User: A methionine on one of the target's helices lies beneath several hydrophobic side chains of my 93-residue minibinder. The target is a carboxymuconolactone decarboxylase-like domain-containing protein from Microbulbifer.

Target sequence: MMSSIPLVECPDSDEGVRVFAEIQDELGGIPSIFRVYAHHEGLLEANWEKFKAVMLHGCLSAQLKEAIGLAVSADNHCDYGIYHHSTSLQMLGVDTAEIMRIRTDPKHVHFSEKEHALFDLARNANSAPDDHRQHLIAEARKLGARDDELLEALGVMELVLGFNHLAEVLSLVPTRTPHQK

Starting binder: SLSKEELEEQLEVVKIMREQKGEADQQIFIDLLVNELGEDGKSYQQLASFAKHDAKDPEKYLDEDGELDFDGLSIDDRLDLVEEFINYLIEQQ

Backbone model:
Amino acid sequence: MMSSIPLVECPDSDEGVRVFAEIQDELGGIPSIFRVYAHHEGLLEANWEKFKAVMLHGCLSAQLKEAIGLAVSADNHCDYGIYHHSTSLQMLGVDTAEIMRIRTDPKHVHFSEKEHALFDLARNANSAPDDHRQHLIAEARKLGARDDELLEALGVMELVLGFNHLAEVLSLVPTRTPHQK
Amino acid sequence: SLSKEELEEQLEVVKIMREQKGEADQQIFIDLLVNELGEDGKSYQQLASFAKHDAKDPEKYLDEDGELDFDGLSIDDRLDLVEEFINYLIEQQ
């Protein structure tokens, strides 16, 4: 029920306070994964900077990147990741039917052909045999994906796999906001 | 507010969620649906009003005081209430 490492509510250092303020401002709340990292200032800073570079900045749309995160998390059966990526998609204005399509019927998600190719690559590359990985990369390139776009999509998969694994090891659970007035 | 077509898509989400095996996963999407169906951040108020005034079987959803305690319902009852509400919204189109 509770995580194996306590969640930091208020960091003691100036840098921890600064990072939490940035996370609050950018995400509208502070996900449990960053509250765990806050026990280790270096990991907090490094993972927040990587998260910003990969998820918040860069060349791919936020919708595509959160969709990759959702699909990767669903494939790993990571409720923590499913919660955070689904709610992020809703905050971006993606309706619930489209969020469900990302998991259950991704070919009908409203992405461009290039975006579908990048999504398919990032979702499947980790477990795919080498010849299929090369096919997925080649298909995305054929549809106009640049090397920075390829790396960014794969960077999302890499970041989210790491978060999913840490969340599993530490028993992080989604923090649900109860329906109250 | 959502069009009839959009509301019909949300009914398909309810159908999919009934078939899911994880309650945490089901609750994630129930919360997304409730948030999407309400107007101006009043989604729970609107759902509670529906449960009190327009649901076919209010006793299924309301406590002894006639109030909705949504988080006290079983997952199946939450899905039933949301489904009834979506159908009600479709009928208002």

Advisor: That is target Met100, covered by binder helices 1 and 2. All structures and outcomes here are computed predictions, untested by experiment. Each variant is compared with the reference, the best design so far.

User: What would you expect Leu32→Lys/Asp71→Ala to do to binding?

Advisor: Probably weaken it, so the start remains the reference. Leu32, on binder helix 2, rests against target Ser86, Thr87, Gln90, Thr96 and Ile99. Lysine hydrogen-bonds to Thr87 but loses Ile99 and a backbone hydrogen bond to Gln90. Loop residue 71 and binder Asp31 both lose salt bridges to target Arg176, so either mutation could be responsible.

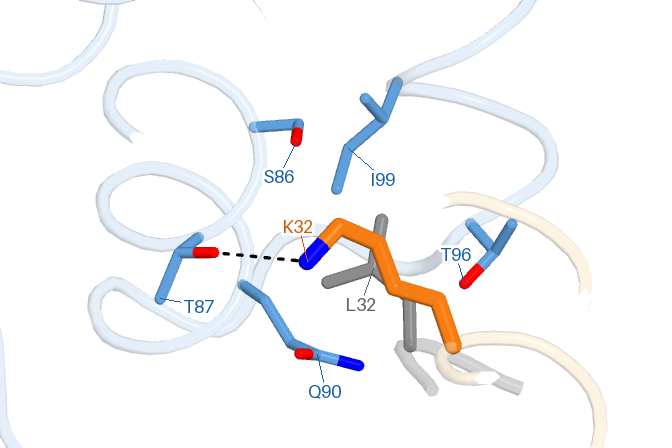
Leu32→Lys, with the old side chain gray, the new one orange, and target Ser86, Thr87, Gln90, Thr96 and Ile99 blue. Only one of the repeated predictions is pictured each time, with dashes for its possible hydrogen bonds; some don't hold up in repeat predictions, and the text doesn't count them.

User: Does Asp25→Glu compromise binding?

Advisor: No, it is a predicted improvement and becomes the reference. This helix 2 residue keeps its salt bridge to target Arg103 and now also meets target Ile82. The extra methylene plausibly adds packing while preserving the charge pair.

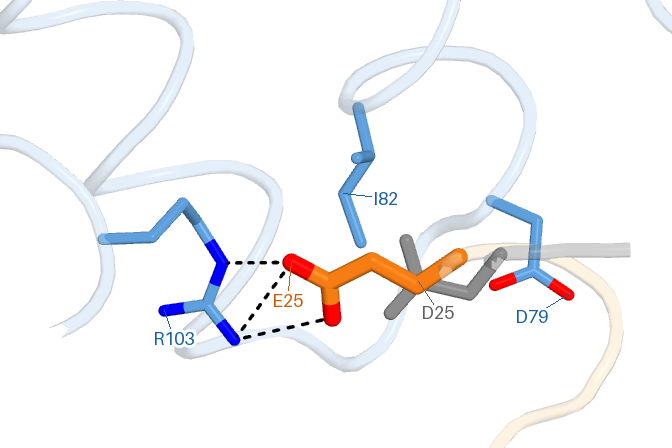
Asp25→Glu beside target Asp79, Ile82 and Arg103.

User: Does Leu32→Arg/Phe70→Thr push affinity up or down?

Advisor: Far down, by prediction, and the reference stays. The binder cannot be placed reliably, so its new contacts are unknown. Arginine may fit poorly where leucine meets target Ile99, while threonine removes a loop ring that lies against target His179.

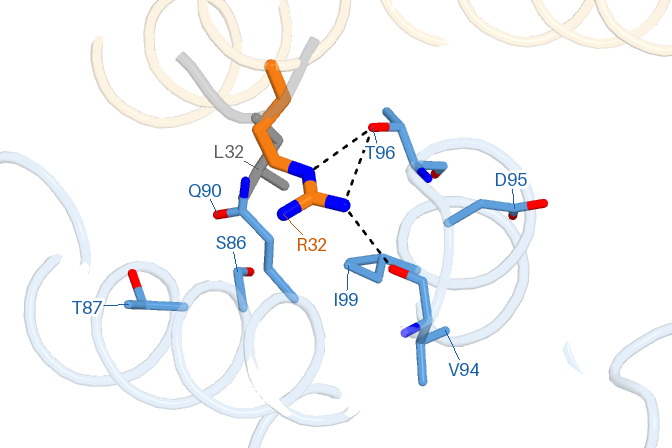
Leu32→Arg with target residues including Ser86, Gln90, Thr96 and Ile99.

User: What should Ile16→Thr do to binding strength, if anything?

Advisor: Probably nothing, and it is not kept. Both side chains reach target Met100 from helix 1. Threonine is branched like isoleucine and retains a methyl group, which may suffice.

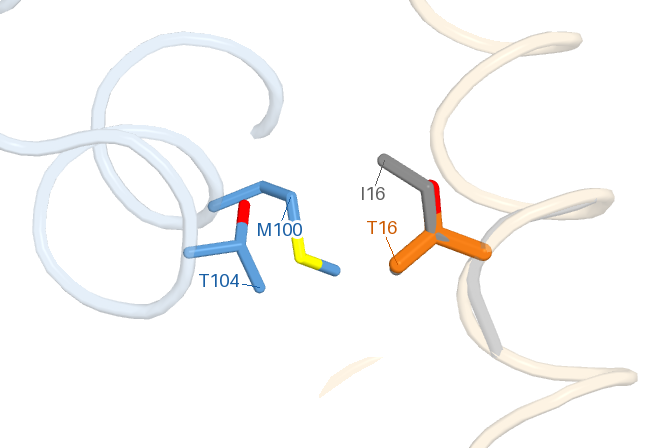
Ile16→Thr near target Met100 and Thr104.

User: Does Gln10→Leu/Lys21→Phe compromise binding relative to the reference?

Advisor: No, predicted binding improves, and both mutations carry forward. Neither original residue has a steady target contact. Leu10 on helix 1 grazes target Thr96 and Ala97, while Phe21 in the following loop spreads across target Met100, Arg103 and Thr104, and binder Met17 eases off Met100. The ring's added coverage is a plausible cause, though the pair is not separated.

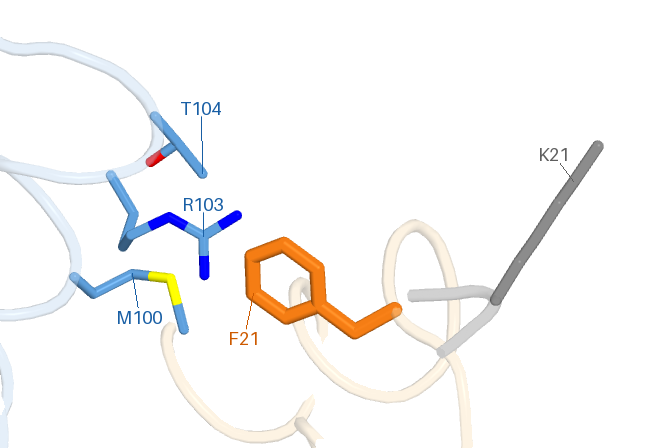
Lys21→Phe with target Met100, Arg103 and Thr104.

User: On this new reference, does Ile16→Thr move affinity up or down?

Advisor: Neither direction, the prediction suggests, so isoleucine stays. Threonine again keeps contact with target Met100. A salt bridge appears elsewhere, between binder Asp63 and target Lys181, without evident benefit.

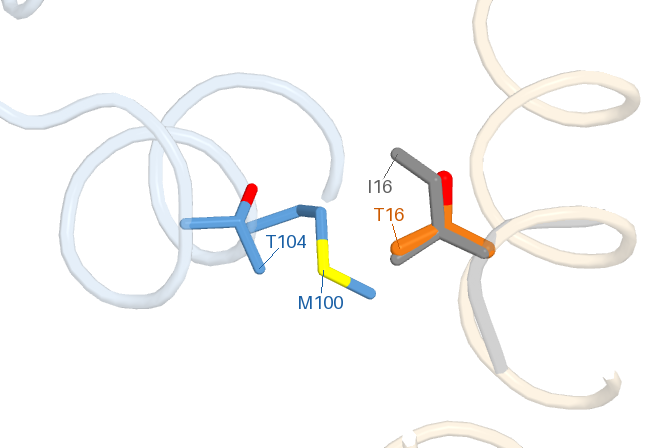
Ile16→Thr alongside target Met100 and Thr104.

User: What do you expect from Glu9→Arg/Glu36→Val?

Advisor: Weaker predicted binding, so neither is kept. In the reference, Glu9 on helix 1 forms a salt bridge with target Arg101; arginine loses it, though it still meets target Ala97. Glu36 on helix 2 hydrogen-bonds to the backbone and side chain of target Thr96, which valine's side chain cannot do. Either polar loss could matter.

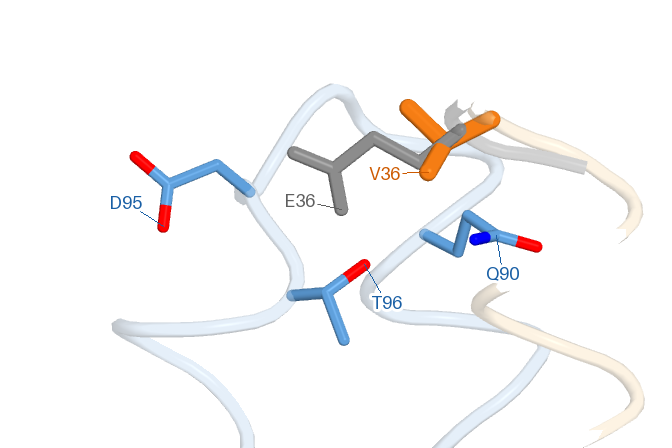
Glu36→Val near target Gln90, Asp95 and Thr96.

User: Does Ile16→Gly compromise binding?

Advisor: Yes, it is predicted to, and the reference holds. Glycine loses target Met100, and binder Val13 and Leu32 lose target Thr96. Since threonine is tolerated, this position seems to need some side chain, though glycine may also destabilize helix 1.

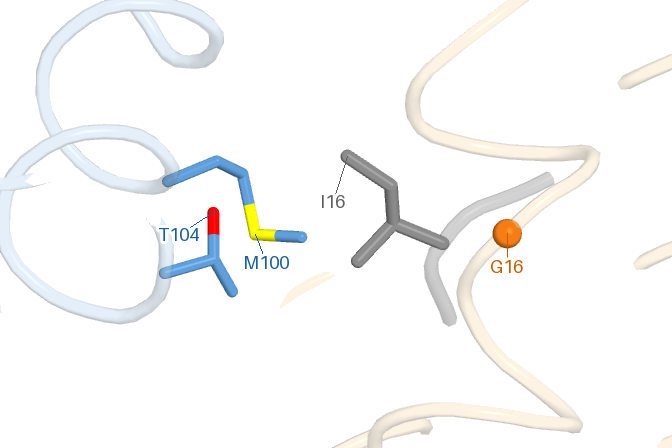
Ile16→Gly with target Met100 and Thr104.

User: Which way does Glu6→Gln push affinity?

Advisor: Neither way, as modelled, so it is dropped. This helix 1 position has no lasting target contact with either residue, which may be why its charge matters little.

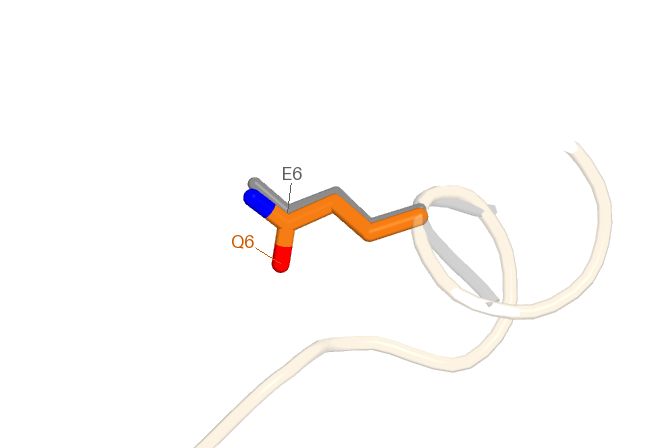
Glu6→Gln, with no target residue close enough to draw.

User: What would Gln27→Glu/Phe29→Ser do to binding?

Advisor: It is expected to weaken it greatly, leaving the reference unchanged. Phe29 on helix 2 nestles among target Thr96, Ile99, Met100 and Arg103, and serine holds none of them. Glu27 on the same helix gains a salt bridge to target Arg176, which apparently cannot make up for the lost hydrophobic packing.

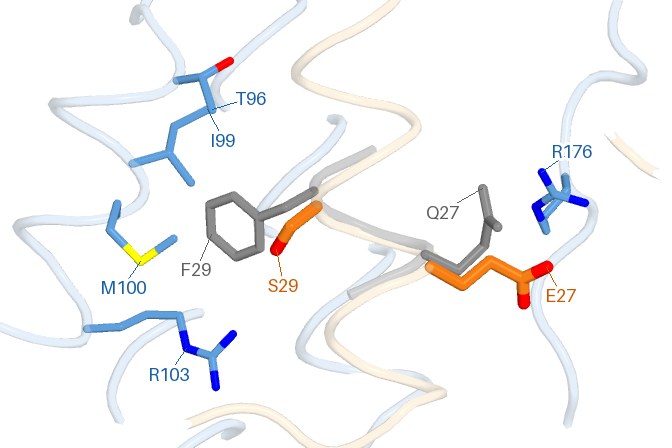
Gln27→Glu/Phe29→Ser with target Thr96, Ile99, Met100, Arg103 and Arg176.

User: Is binding compromised by Glu9→Tyr/Phe29→Leu?

Advisor: Yes, severely in the prediction, so both are discarded. Tyr9 replaces the salt bridge to target Arg101 with a hydrogen bond. Leu29 only brushes target Thr96 and loses the ring's other partners. Hydrophobicity without the ring's reach may be insufficient, although the mutation at 9 could contribute.

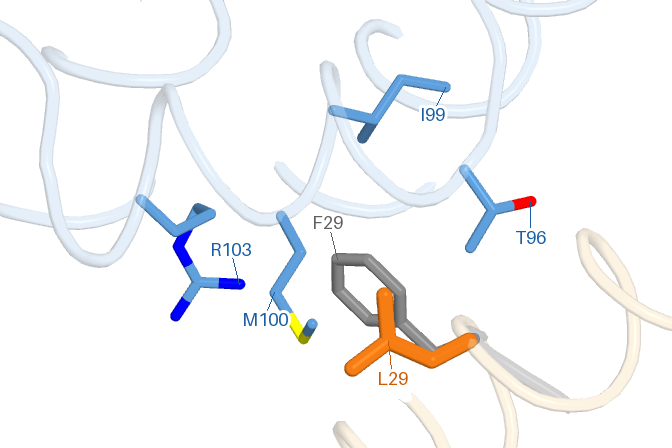
Phe29→Leu beside target Thr96, Ile99, Met100 and Arg103.

User: Does Leu33→Arg/Phe70→Gln send affinity up or down?

Advisor: Sharply down, as computed, and the reference stands. No dependable bound arrangement emerges to explain why. In the reference, Leu33 on helix 2 leans on target Thr96 and Phe70 on target His179, so polar replacements might disrupt either contact.

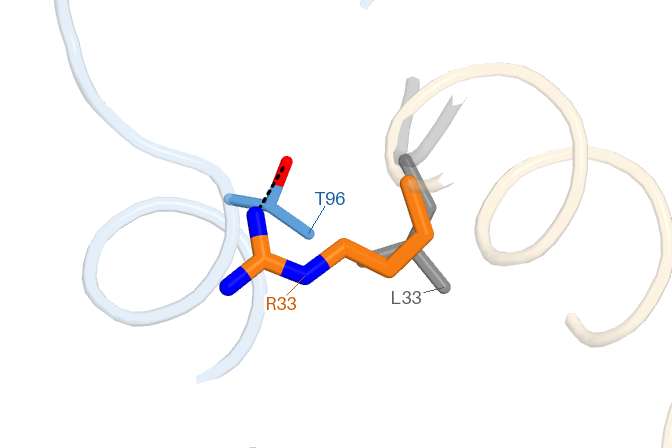
Leu33→Arg next to target Thr96.

User: What effect would you expect from Met17→Ala/Ser43→Gly?

Advisor: Stronger predicted binding, making this the reference. Position 17 on helix 1 only skims target Met100 before and after, and position 43 on helix 3 has no steady target contact either way. Binder Tyr44 loses contact with target Gln180. The contacts do not explain the gain.

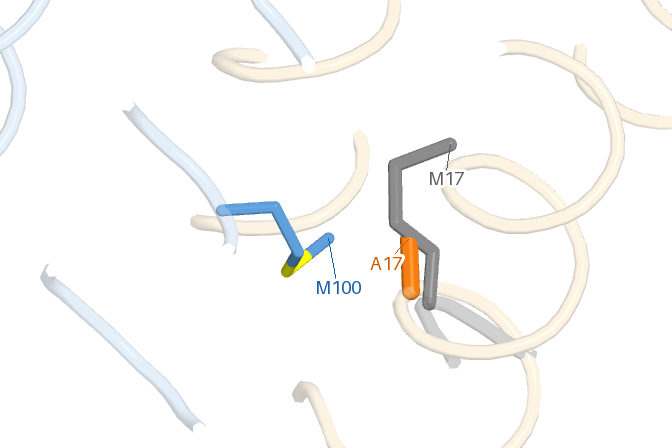
Met17→Ala near target Met100.

User: Does Leu32→Asn/Glu36→Leu compromise binding?

Advisor: Yes, the predicted loss is large, and neither is kept. Asn32 retains the backbone hydrogen bond to target Gln90 but gives up leucine's packing. Leu36 loses the hydrogen bonds to target Thr96, and binder Asn35 loses its bond to Gln90. The pair seems to put polar and greasy groups each where the other is preferred.

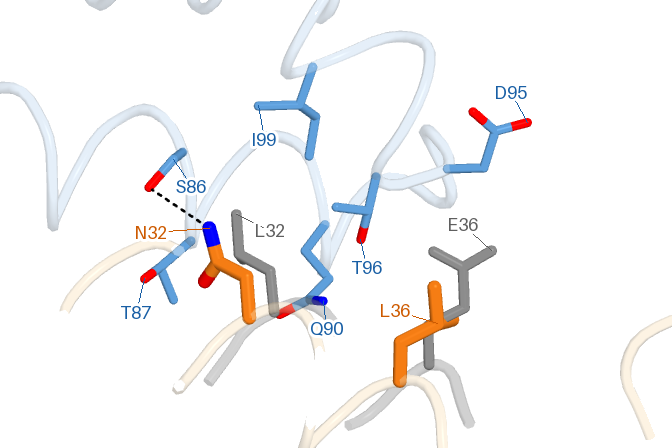
Leu32→Asn/Glu36→Leu with target Ser86, Thr87, Gln90, Asp95, Thr96 and Ile99.

User: Does Phe21→Leu raise or lower affinity?

Advisor: Neither, it seems from the prediction, so phenylalanine stays. Leucine loses target Thr104 but still covers target Met100 and Arg103, suggesting this loop position does not need an aromatic ring.

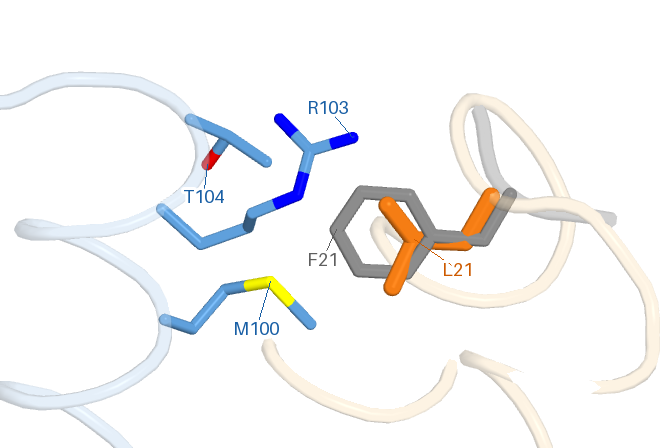
Phe21→Leu beside target Met100, Arg103 and Thr104.

User: What is Leu32→Glu/Glu36→Tyr likely to do?

Advisor: Weaken predicted binding a great deal, so the reference is retained. The binder's placement is too uncertain to read contacts from. Burying a charge at 32 could be costly, and tyrosine may not reproduce glutamate's hydrogen bonds to target Thr96.

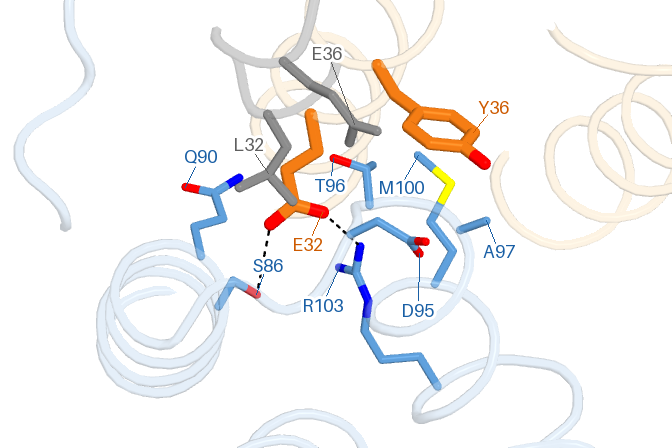
Leu32→Glu/Glu36→Tyr with target residues including Ser86, Gln90, Asp95 and Thr96.

User: Does Phe70→Leu/Gly72→Ser compromise binding?

Advisor: No, it roughly matches the reference in predicted binding and is not adopted. Leu70 loses target His179, and its loop neighbor at 72 has no steady contact before or after. Binder Asp31 and Val34 now meet His179, and binder Tyr44 meets target Lys181, perhaps compensating.

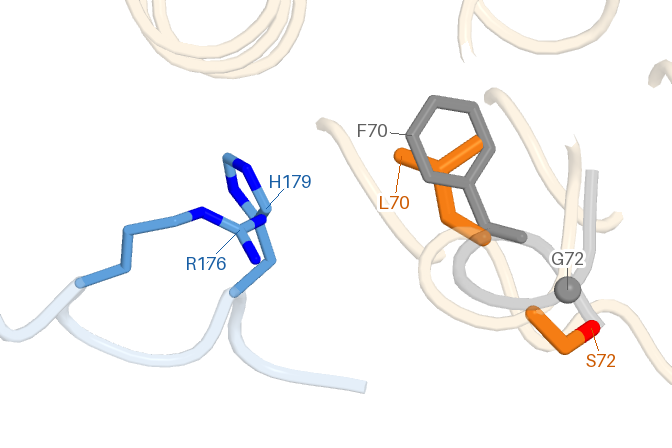
Phe70→Leu/Gly72→Ser near target Arg176 and His179.

User: Which design is best overall?

Advisor: The one carrying Gln10→Leu/Met17→Ala/Lys21→Phe/Asp25→Glu/Ser43→Gly. It ranks far above the start, with a confidently predicted interface.

Its sequence: SLSKEELEELLEVVKIAREQFGEAEQQIFIDLLVNELGEDGKGYQQLASFAKHDAKDPEKYLDEDGELDFDGLSIDDRLDLVEEFINYLIEQQ

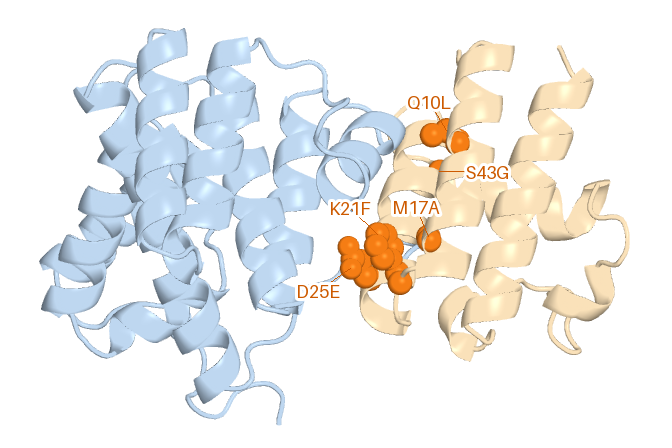
The whole final complex, with the target pale blue, the binder pale orange, and side chains that differ from the start as orange spheres.

User: What does this target want from a binder?

Advisor: The predictions favor a hydrophobic face on binder helix 2, with phenylalanine at 29 against target Thr96, Ile99, Met100 and Arg103, leucine at 32 against target Gln90 and Ile99, and leucine at 33 against Thr96. Around Met100, they favor phenylalanine or leucine at binder position 21, and isoleucine or threonine over glycine at 16.

They also favor acidic binder residues around that face: Glu25 for target Arg103, where it outdoes aspartate, Glu36 for target Thr96, and possibly Asp71 for target Arg176. Binder position 6 tolerates losing its charge, and the ring at 70 appears replaceable by leucine.

The changes to avoid appear to be smaller residues at 29, polar or charged residues at 32, arginine at 33 and hydrophobic residues at 36. Each appears only alongside another mutation, so its individual cost remains an inference.